Q: The target is the FlgD/Vpr Ig-like domain-containing protein from a Cloacimonadota bacterium.

Target sequence: MTGVVVTEGNITSGVDFTLVTDGDEIVIAATKLNGNYPNPFNPVTTIGYSIKETGNVTLEVYNLRGQLVKRLVNEVKQTGDYTVNWNGTDNSNKSVSSGVYFYKMVSEGNIGRYTSTKKMILMK

Starting minibinder: DDEEDDAWFDALSPSEQEDYEEIVMFIIEVSDNPELRERLRRMTASQLRDFLRANGLPVLDPAAIERLLQAIRELQ

Folding the sequences together gives this model.
Amino acid sequence: MTGVVVTEGNITSGVDFTLVTDGDEIVIAATKLNGNYPNPFNPVTTIGYSIKETGNVTLEVYNLRGQLVKRLVNEVKQTGDYTVNWNGTDNSNKSVSSGVYFYKMVSEGNIGRYTSTKKMILMK
Amino acid sequence: DDEEDDAWFDALSPSEQEDYEEIVMFIIEVSDNPELRERLRRMTASQLRDFLRANGLPVLDPAAIERLLQAIRELQ
């Protein structure tokens, strides 16, 4: 009798979406940008992401002006769980200043395109 | 440590900072569409304000709108 009440726009987190019913086994139910830890960080954080459909994945860091700071991932990824580190440097390997940064993942497979952007805080 | 370009942001209230961040995240998301990216680059301040409102985003004060326009023009 424990039904999930589904209303429009209410199911985006996908409670049913994250876990398939197979006990201890972890199944990649959806492509997802999982966040970063630590946050705030100094100067290294680990960004986690999951890929359901094999496809081209980019993961990029942007500053408050929307400018690209660093490209962390740009390659085809198979189904799986992944992490990547950012050490607070730009594409020229120069240290960036403390502050708010955004990271965006785009995954493009045959079936569709996933995109997500999250915030992180560098506090040196 | 050589950039004070963001001192204006640090001077904002927490609520204003959160508003600006939400908008930048949105702009980063939609900039993948090259037609929309080019439209954003050509907007006036009034058009950008109307665009943000139409998408349910916070209203920024005029100085913040001008900074966002400058940032949009430098996206690619």

A: All structures here are modeled, and every binding effect is a prediction rather than a measurement.

Q: Does the binder hold the target more tightly with Asp6→Leu and Asn33→Asp?

A: Seemingly yes, and this design becomes the running best. In the first helix, Asp6 gives up a salt bridge with target Arg65, and leucine only grazes target Leu64 and Ser98. Binder Glu74 now pairs with that arginine, perhaps compensating. Loop position 33 makes no steady contact either way, and neither mutation can be credited alone.

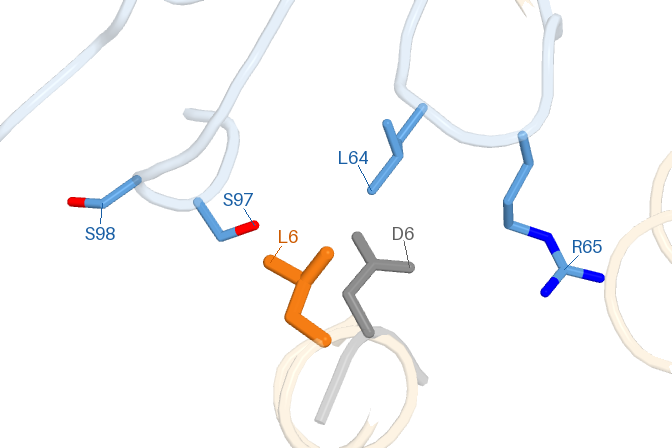
Asp6→Leu near target Leu64, Arg65 and Ser98, with the old side chain gray, the new one orange and target residues blue. Each close-up shows one of several predicted models, with close polar atoms joined by dashes; the text follows the consensus of the predictions, so the two can differ.

Q: Are Phe9→Tyr and Glu21→Val likely to make the binder stickier?

A: No, likely far less sticky. Position 9 still rests on target Leu64. In the second helix, valine keeps Glu21's packing against target Val100 and Phe102 but loses its salt bridge with target Lys119, a plausible cause.

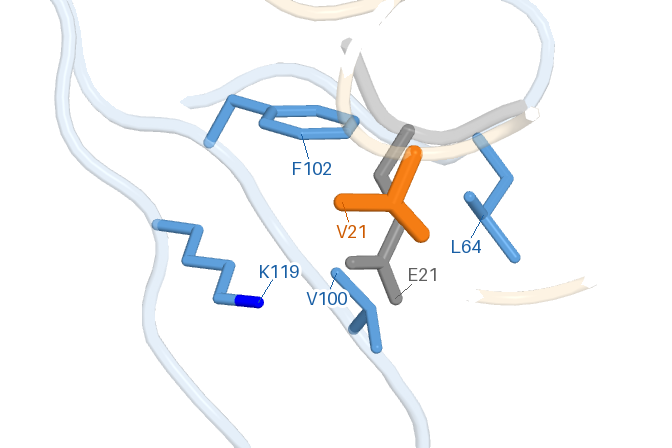
Glu21→Val beside target Val100, Phe102 and Lys119.

Q: Do Leu6→Asn and Glu21→Phe improve binding, or are they a liability?

A: They're a large predicted liability. Asn6, like leucine, hardly reaches the target. Phe21 lies against target Leu64, Val100, Phe102 and Lys119 but cannot pair with the lysine's charge. Binder Glu18 takes over that salt bridge, apparently without making up the loss.

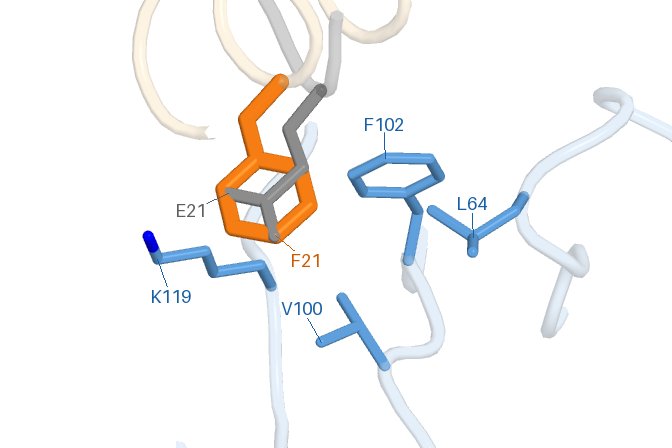
Glu21→Phe among target Leu64, Val100, Phe102 and Lys119.

Q: Does Glu21→Met alone give a tighter hold?

A: Seemingly not; the grip loosens. Methionine packs against the same target residues as glutamate, and binder Glu18 again pairs with target Lys119. With the packing preserved, the result suggests that the negative charge matters specifically at position 21.

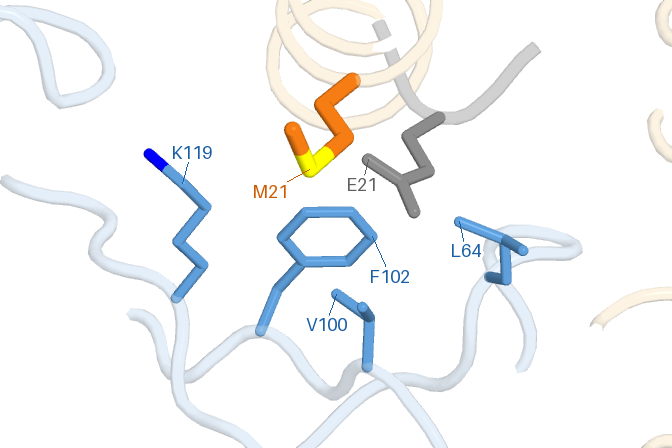
Glu21→Met next to target Val100, Phe102 and Lys119.

Q: Are Val24→Ile, Ile28→Ala and Glu29→Arg likely to add stickiness?

A: No, the binder is likely far less sticky, and the model cannot place it reliably. In the running best, Val24 touches target Leu64 and Phe102, Ile28 covers target Tyr62, Gly66 and Phe102, and Glu29 hydrogen-bonds to target Thr115 and Thr117. Alanine may strip away hydrophobic contact, and arginine may disturb those bonds, but the effects cannot be separated.

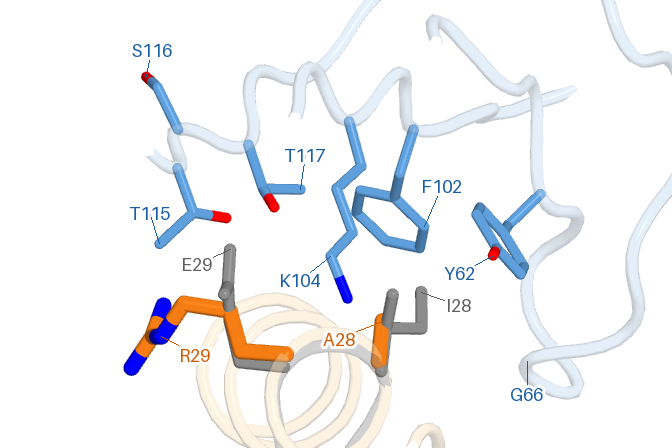
Glu29→Arg and Ile28→Ala, laid onto the earlier design's pose, near target Tyr62, Phe102, Thr115 and Thr117.

Q: Do Leu6→Ala, Glu21→Tyr and Ala71→Gly help binding or hurt it?

A: They're predicted to hurt badly. Tyr21 hydrogen-bonds to the backbone of target Thr117 but forfeits the salt bridge with target Lys119. Ala6 remains peripheral. In the fifth helix, Gly71 loses most of alanine's contact with target Arg65, and binder Glu74 loses its salt bridge there. Several losses could contribute.

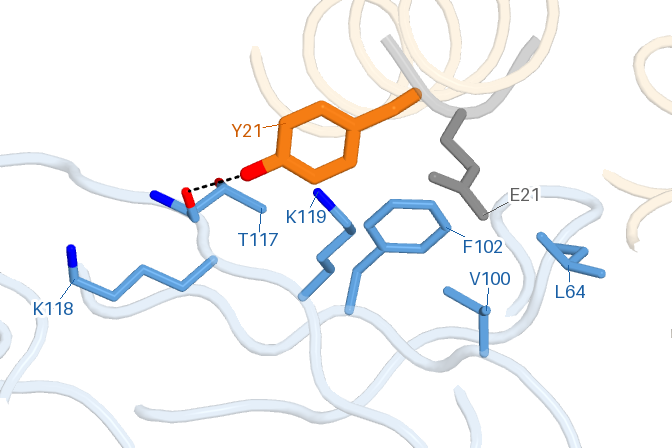
Glu21→Tyr near target Phe102, Thr117 and Lys119.

Q: Does the variant with Phe9→Ala and Glu21→Arg hold on more tightly?

A: Seemingly not; its grip loosens greatly, and no trustworthy binding arrangement emerges. Presumably alanine is too short to replace the ring against target Leu64, while arginine brings a positive charge toward target Lys119, glutamate's former partner.

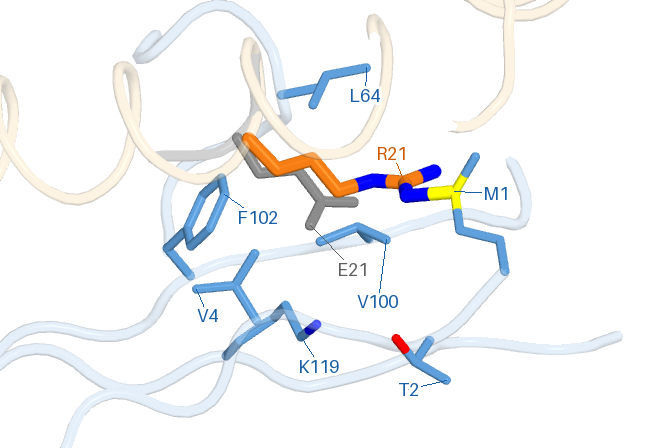
Glu21→Arg with target Leu64, Val100, Phe102 and Lys119.

Q: Is Asp32→Ala likely to make the binder stickier?

A: No, likely much less sticky. Asp32, at the end of the second helix, forms salt bridges with target Lys104 and Arg113. Alanine offers only a backbone hydrogen bond to the arginine, and the binder shifts. In this setting, those charge pairs appear to be an anchor.

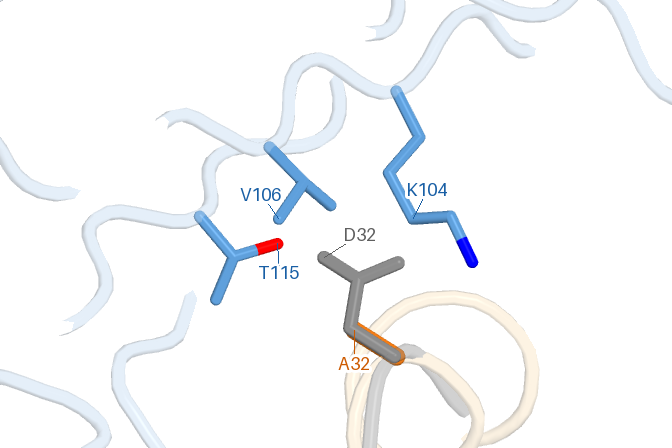
Asp32→Ala, with the old binder laid onto the new pose, near target Lys104, Val106 and Thr115.

Q: Do Glu29→His, Asp32→Ala and Asp50→Ala together improve binding, or are they a liability?

A: They improve predicted binding, giving a new running best. The binder repositions, and His29 lies across target strand residues Thr115, Ser116 and Thr117, keeping a hydrogen bond to the last. Ala32 trades the salt bridges for packing against target Lys104 and Thr115, while position 50 stays out of contact. Since Asp32→Ala alone hurts, its effect apparently depends on the accompanying mutations.

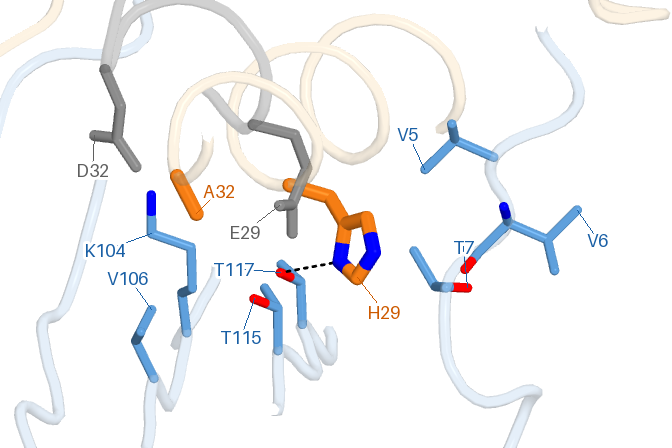
Glu29→His and Asp32→Ala near target Lys104, Thr115 and Thr117.

Q: Do Gln17→Arg and His29→Glu tighten the hold?

A: Seemingly not; it loosens sharply. Position 17 has no lasting contact before or after. Glu29 hydrogen-bonds to target Thr115 and Thr117, but the binder shifts and its Ala32 comes off that first threonine. Glu29 with Ala32 again fares poorly, although Arg17 may contribute.

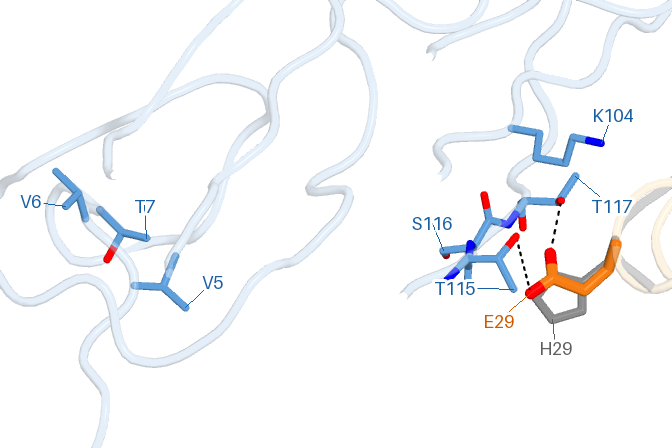
His29→Glu against target Thr115, Ser116 and Thr117.

Q: Is His29→Gln likely to make the binder stickier?

A: No, likely less sticky. Glutamine adds hydrogen bonds to the target's backbone, but the binder moves, and of histidine's packing against target Thr115, Ser116 and Thr117, only the first remains. This single mutation suggests that a flat, polar ring suits the strand better than a flexible chain.

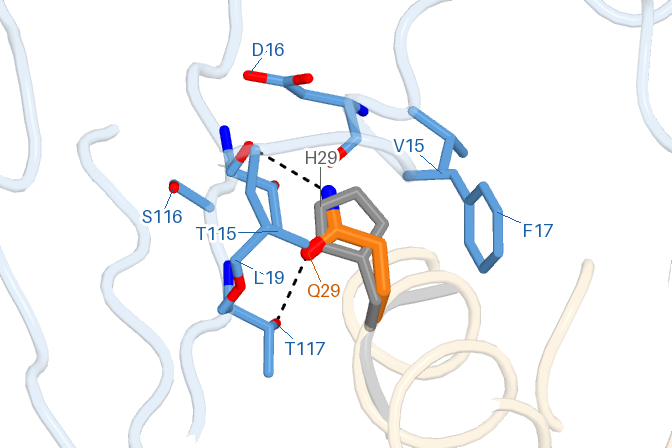
His29→Gln, with the old binder laid onto the new pose, near target Thr115, Ser116 and Thr117.

Q: Does Val24→Leu improve binding, or is it a liability?

A: It improves modeled binding and is carried into the running best. Valine here touches only target Phe102, whereas the longer leucine also reaches target Leu64, probably filling the hydrophobic space between them. Binder Tyr20 gains a hydrogen bond to that target leucine's backbone, and binder Leu75 gains contact with target Tyr62.

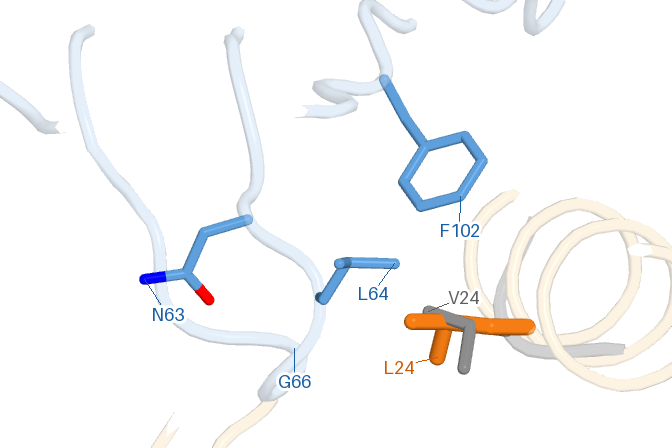
Val24→Leu beside target Leu64, Gly66 and Phe102.

Q: Does the Ile28→Tyr variant hold on more tightly?

A: Seemingly not; its grip loosens. Tyrosine keeps isoleucine's contacts with target Tyr62 and Phe102 and adds hydrogen bonds to the backbone of target Asn63 and Gly66, but stops packing against target Lys104. The binder shifts, and its Tyr20 leaves target Leu64. The ring may be too bulky here.

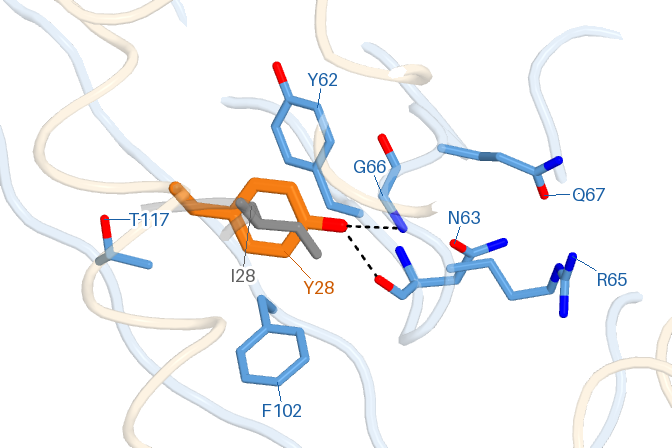
Ile28→Tyr among target Tyr62, Asn63, Gly66 and Phe102.

Q: Are Trp8→Ala, Ala32→Gly and Gln76→Tyr likely to add stickiness?

A: No, the binder is likely far less sticky. Gly32 loses alanine's contact with target Thr115 and merely brushes target Lys104 and Arg113. Tyr76 loses glutamine's faint touch on target Leu68 and Arg71, and position 8 has no steady contact. These small changes don't fully explain the drop; glycine or the missing tryptophan might destabilize the binder itself.

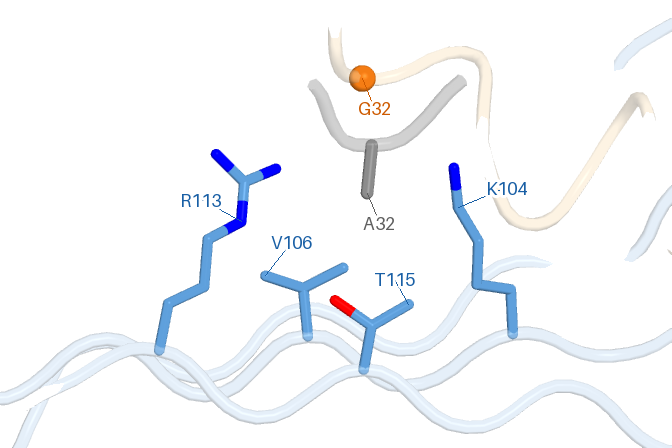
Ala32→Gly near target Lys104, Arg113 and Thr115.

Q: Do Phe9→Ala and Ala71→Gln help binding or hurt it?

A: They're predicted to hurt greatly. Gln71 touches target Arg65, as alanine does, but Ala9 no longer reaches target Leu64. The binder shifts, and its Tyr20 loses that leucine too. Uncovering this hydrophobic residue is a plausible cause, though glutamine's bulk may also matter.

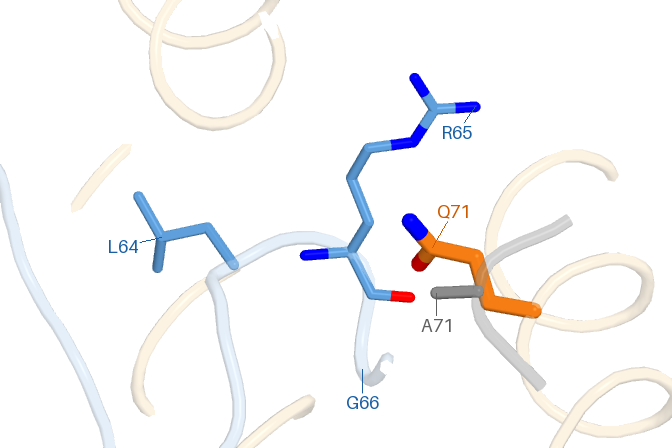
Ala71→Gln beside target Leu64, Arg65 and Gly66.

Q: Does Gln47→Glu give a tighter hold?

A: Seemingly not; the grip stays similar, and the mutation isn't kept. Neither side chain at this fourth-helix position makes steady target contact, so the added charge appears to have no partner.

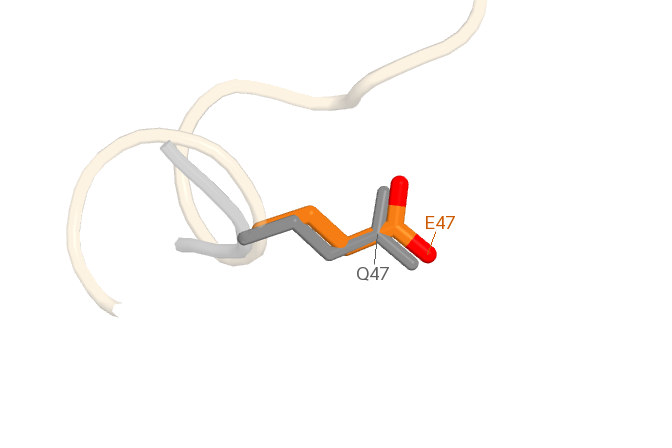
Gln47→Glu, with no target residue close enough to draw.

Q: Are Phe9→Tyr and Gln47→Glu likely to make the binder stickier?

A: No, likely unchanged, so the running best stands. Tyrosine rests on target Leu64 just as phenylalanine does, and Glu47 remains out of contact. Either ring seems acceptable, which points to Glu21→Val as the trouble in the earlier design containing Tyr9.

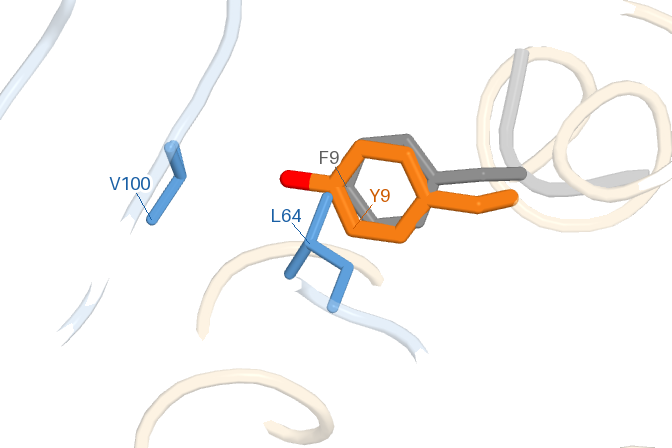
Phe9→Tyr next to target Leu64 and Val100.

Q: Do Phe9→Ile, Glu74→Lys and Leu75→Phe improve binding, or are they a liability?

A: They're a predicted liability. Ile9 still touches target Leu64, but Lys74 loses glutamate's hydrogen bond and packing with target Gln67. In the binder's tail, Phe75 keeps leucine's contact with target Gly66 but loses target Tyr62. Those losses may explain the result, though neither is tested alone.

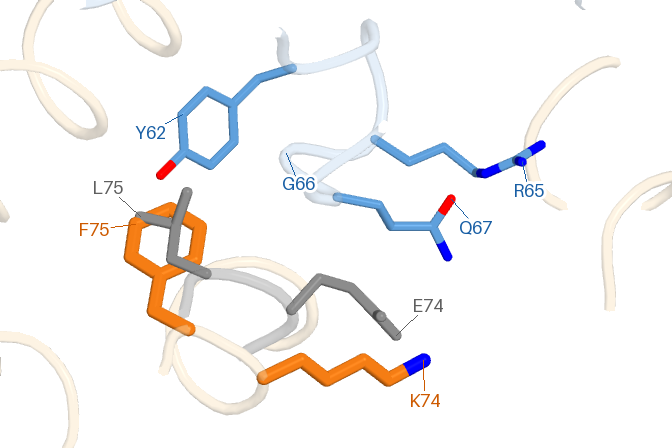
Glu74→Lys and Leu75→Phe near target Tyr62, Gly66 and Gln67.

Q: Does the variant with Asp5→Tyr and Tyr20→Val hold on more tightly?

A: Seemingly not; its grip loosens. Val20 loses tyrosine's packing against target Leu64 and the hydrogen bond to its backbone. Tyr5 supplies both, but sacrifices aspartate's salt bridge with target Arg65. The binder shifts, and although its Glu74 pairs with that arginine, the exchange apparently falls short.

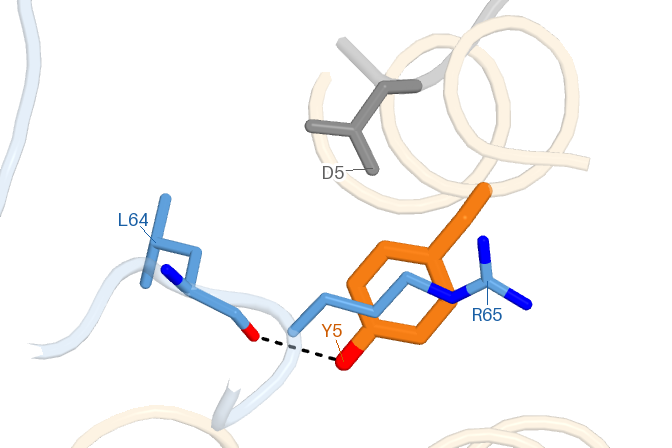
Asp5→Tyr beside target Leu64 and Arg65.

Q: Which design comes out best overall?

A: The one carrying Asp6→Leu, Val24→Leu, Glu29→His, Asp32→Ala, Asn33→Asp and Asp50→Ala. It is predicted to bind far better than the start, with a confidently modeled interface.

Final sequence: DDEEDLAWFDALSPSEQEDYEEILMFIIHVSADPELRERLRRMTASQLRAFLRANGLPVLDPAAIERLLQAIRELQ

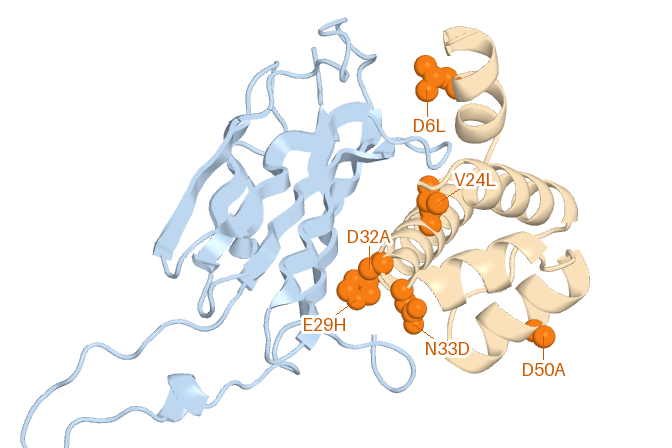
The whole final complex, with the target pale blue, the binder pale orange and side chains that differ from the start as orange spheres.

Q: What does this target want from a binder?

A: The predictions favor a helix laid across its strands, with a hydrophobic center and polar ends. Binder Leu24, Met25 and Ile28 cover target Phe102 and nearby residues, with leucine preferred to valine at 24 and isoleucine to tyrosine at 28. At one end, binder Glu21 pairs with target Lys119. At the other, binder His29 lies along target Thr115 to Thr117, accompanied by Ala32; with glutamate at 29, position 32 does better as aspartate.

The target's loop from Leu64 to Gln67 forms the rest of the site. The favored design meets its leucine with a ring at binder position 9 and with Tyr20, its arginine with Asp5 and Ala71, and its glutamine with Glu74, while binder Leu75 covers target Tyr62. Support for these choices comes mostly from combined mutations.

The predictions argue against replacing binder Glu21 or swapping His29 for glutamine and, less certainly, against alanine at 9 or 28 and glycine at 32 or 71. They also disfavor extra hydrogen bonds that come at the cost of existing packing.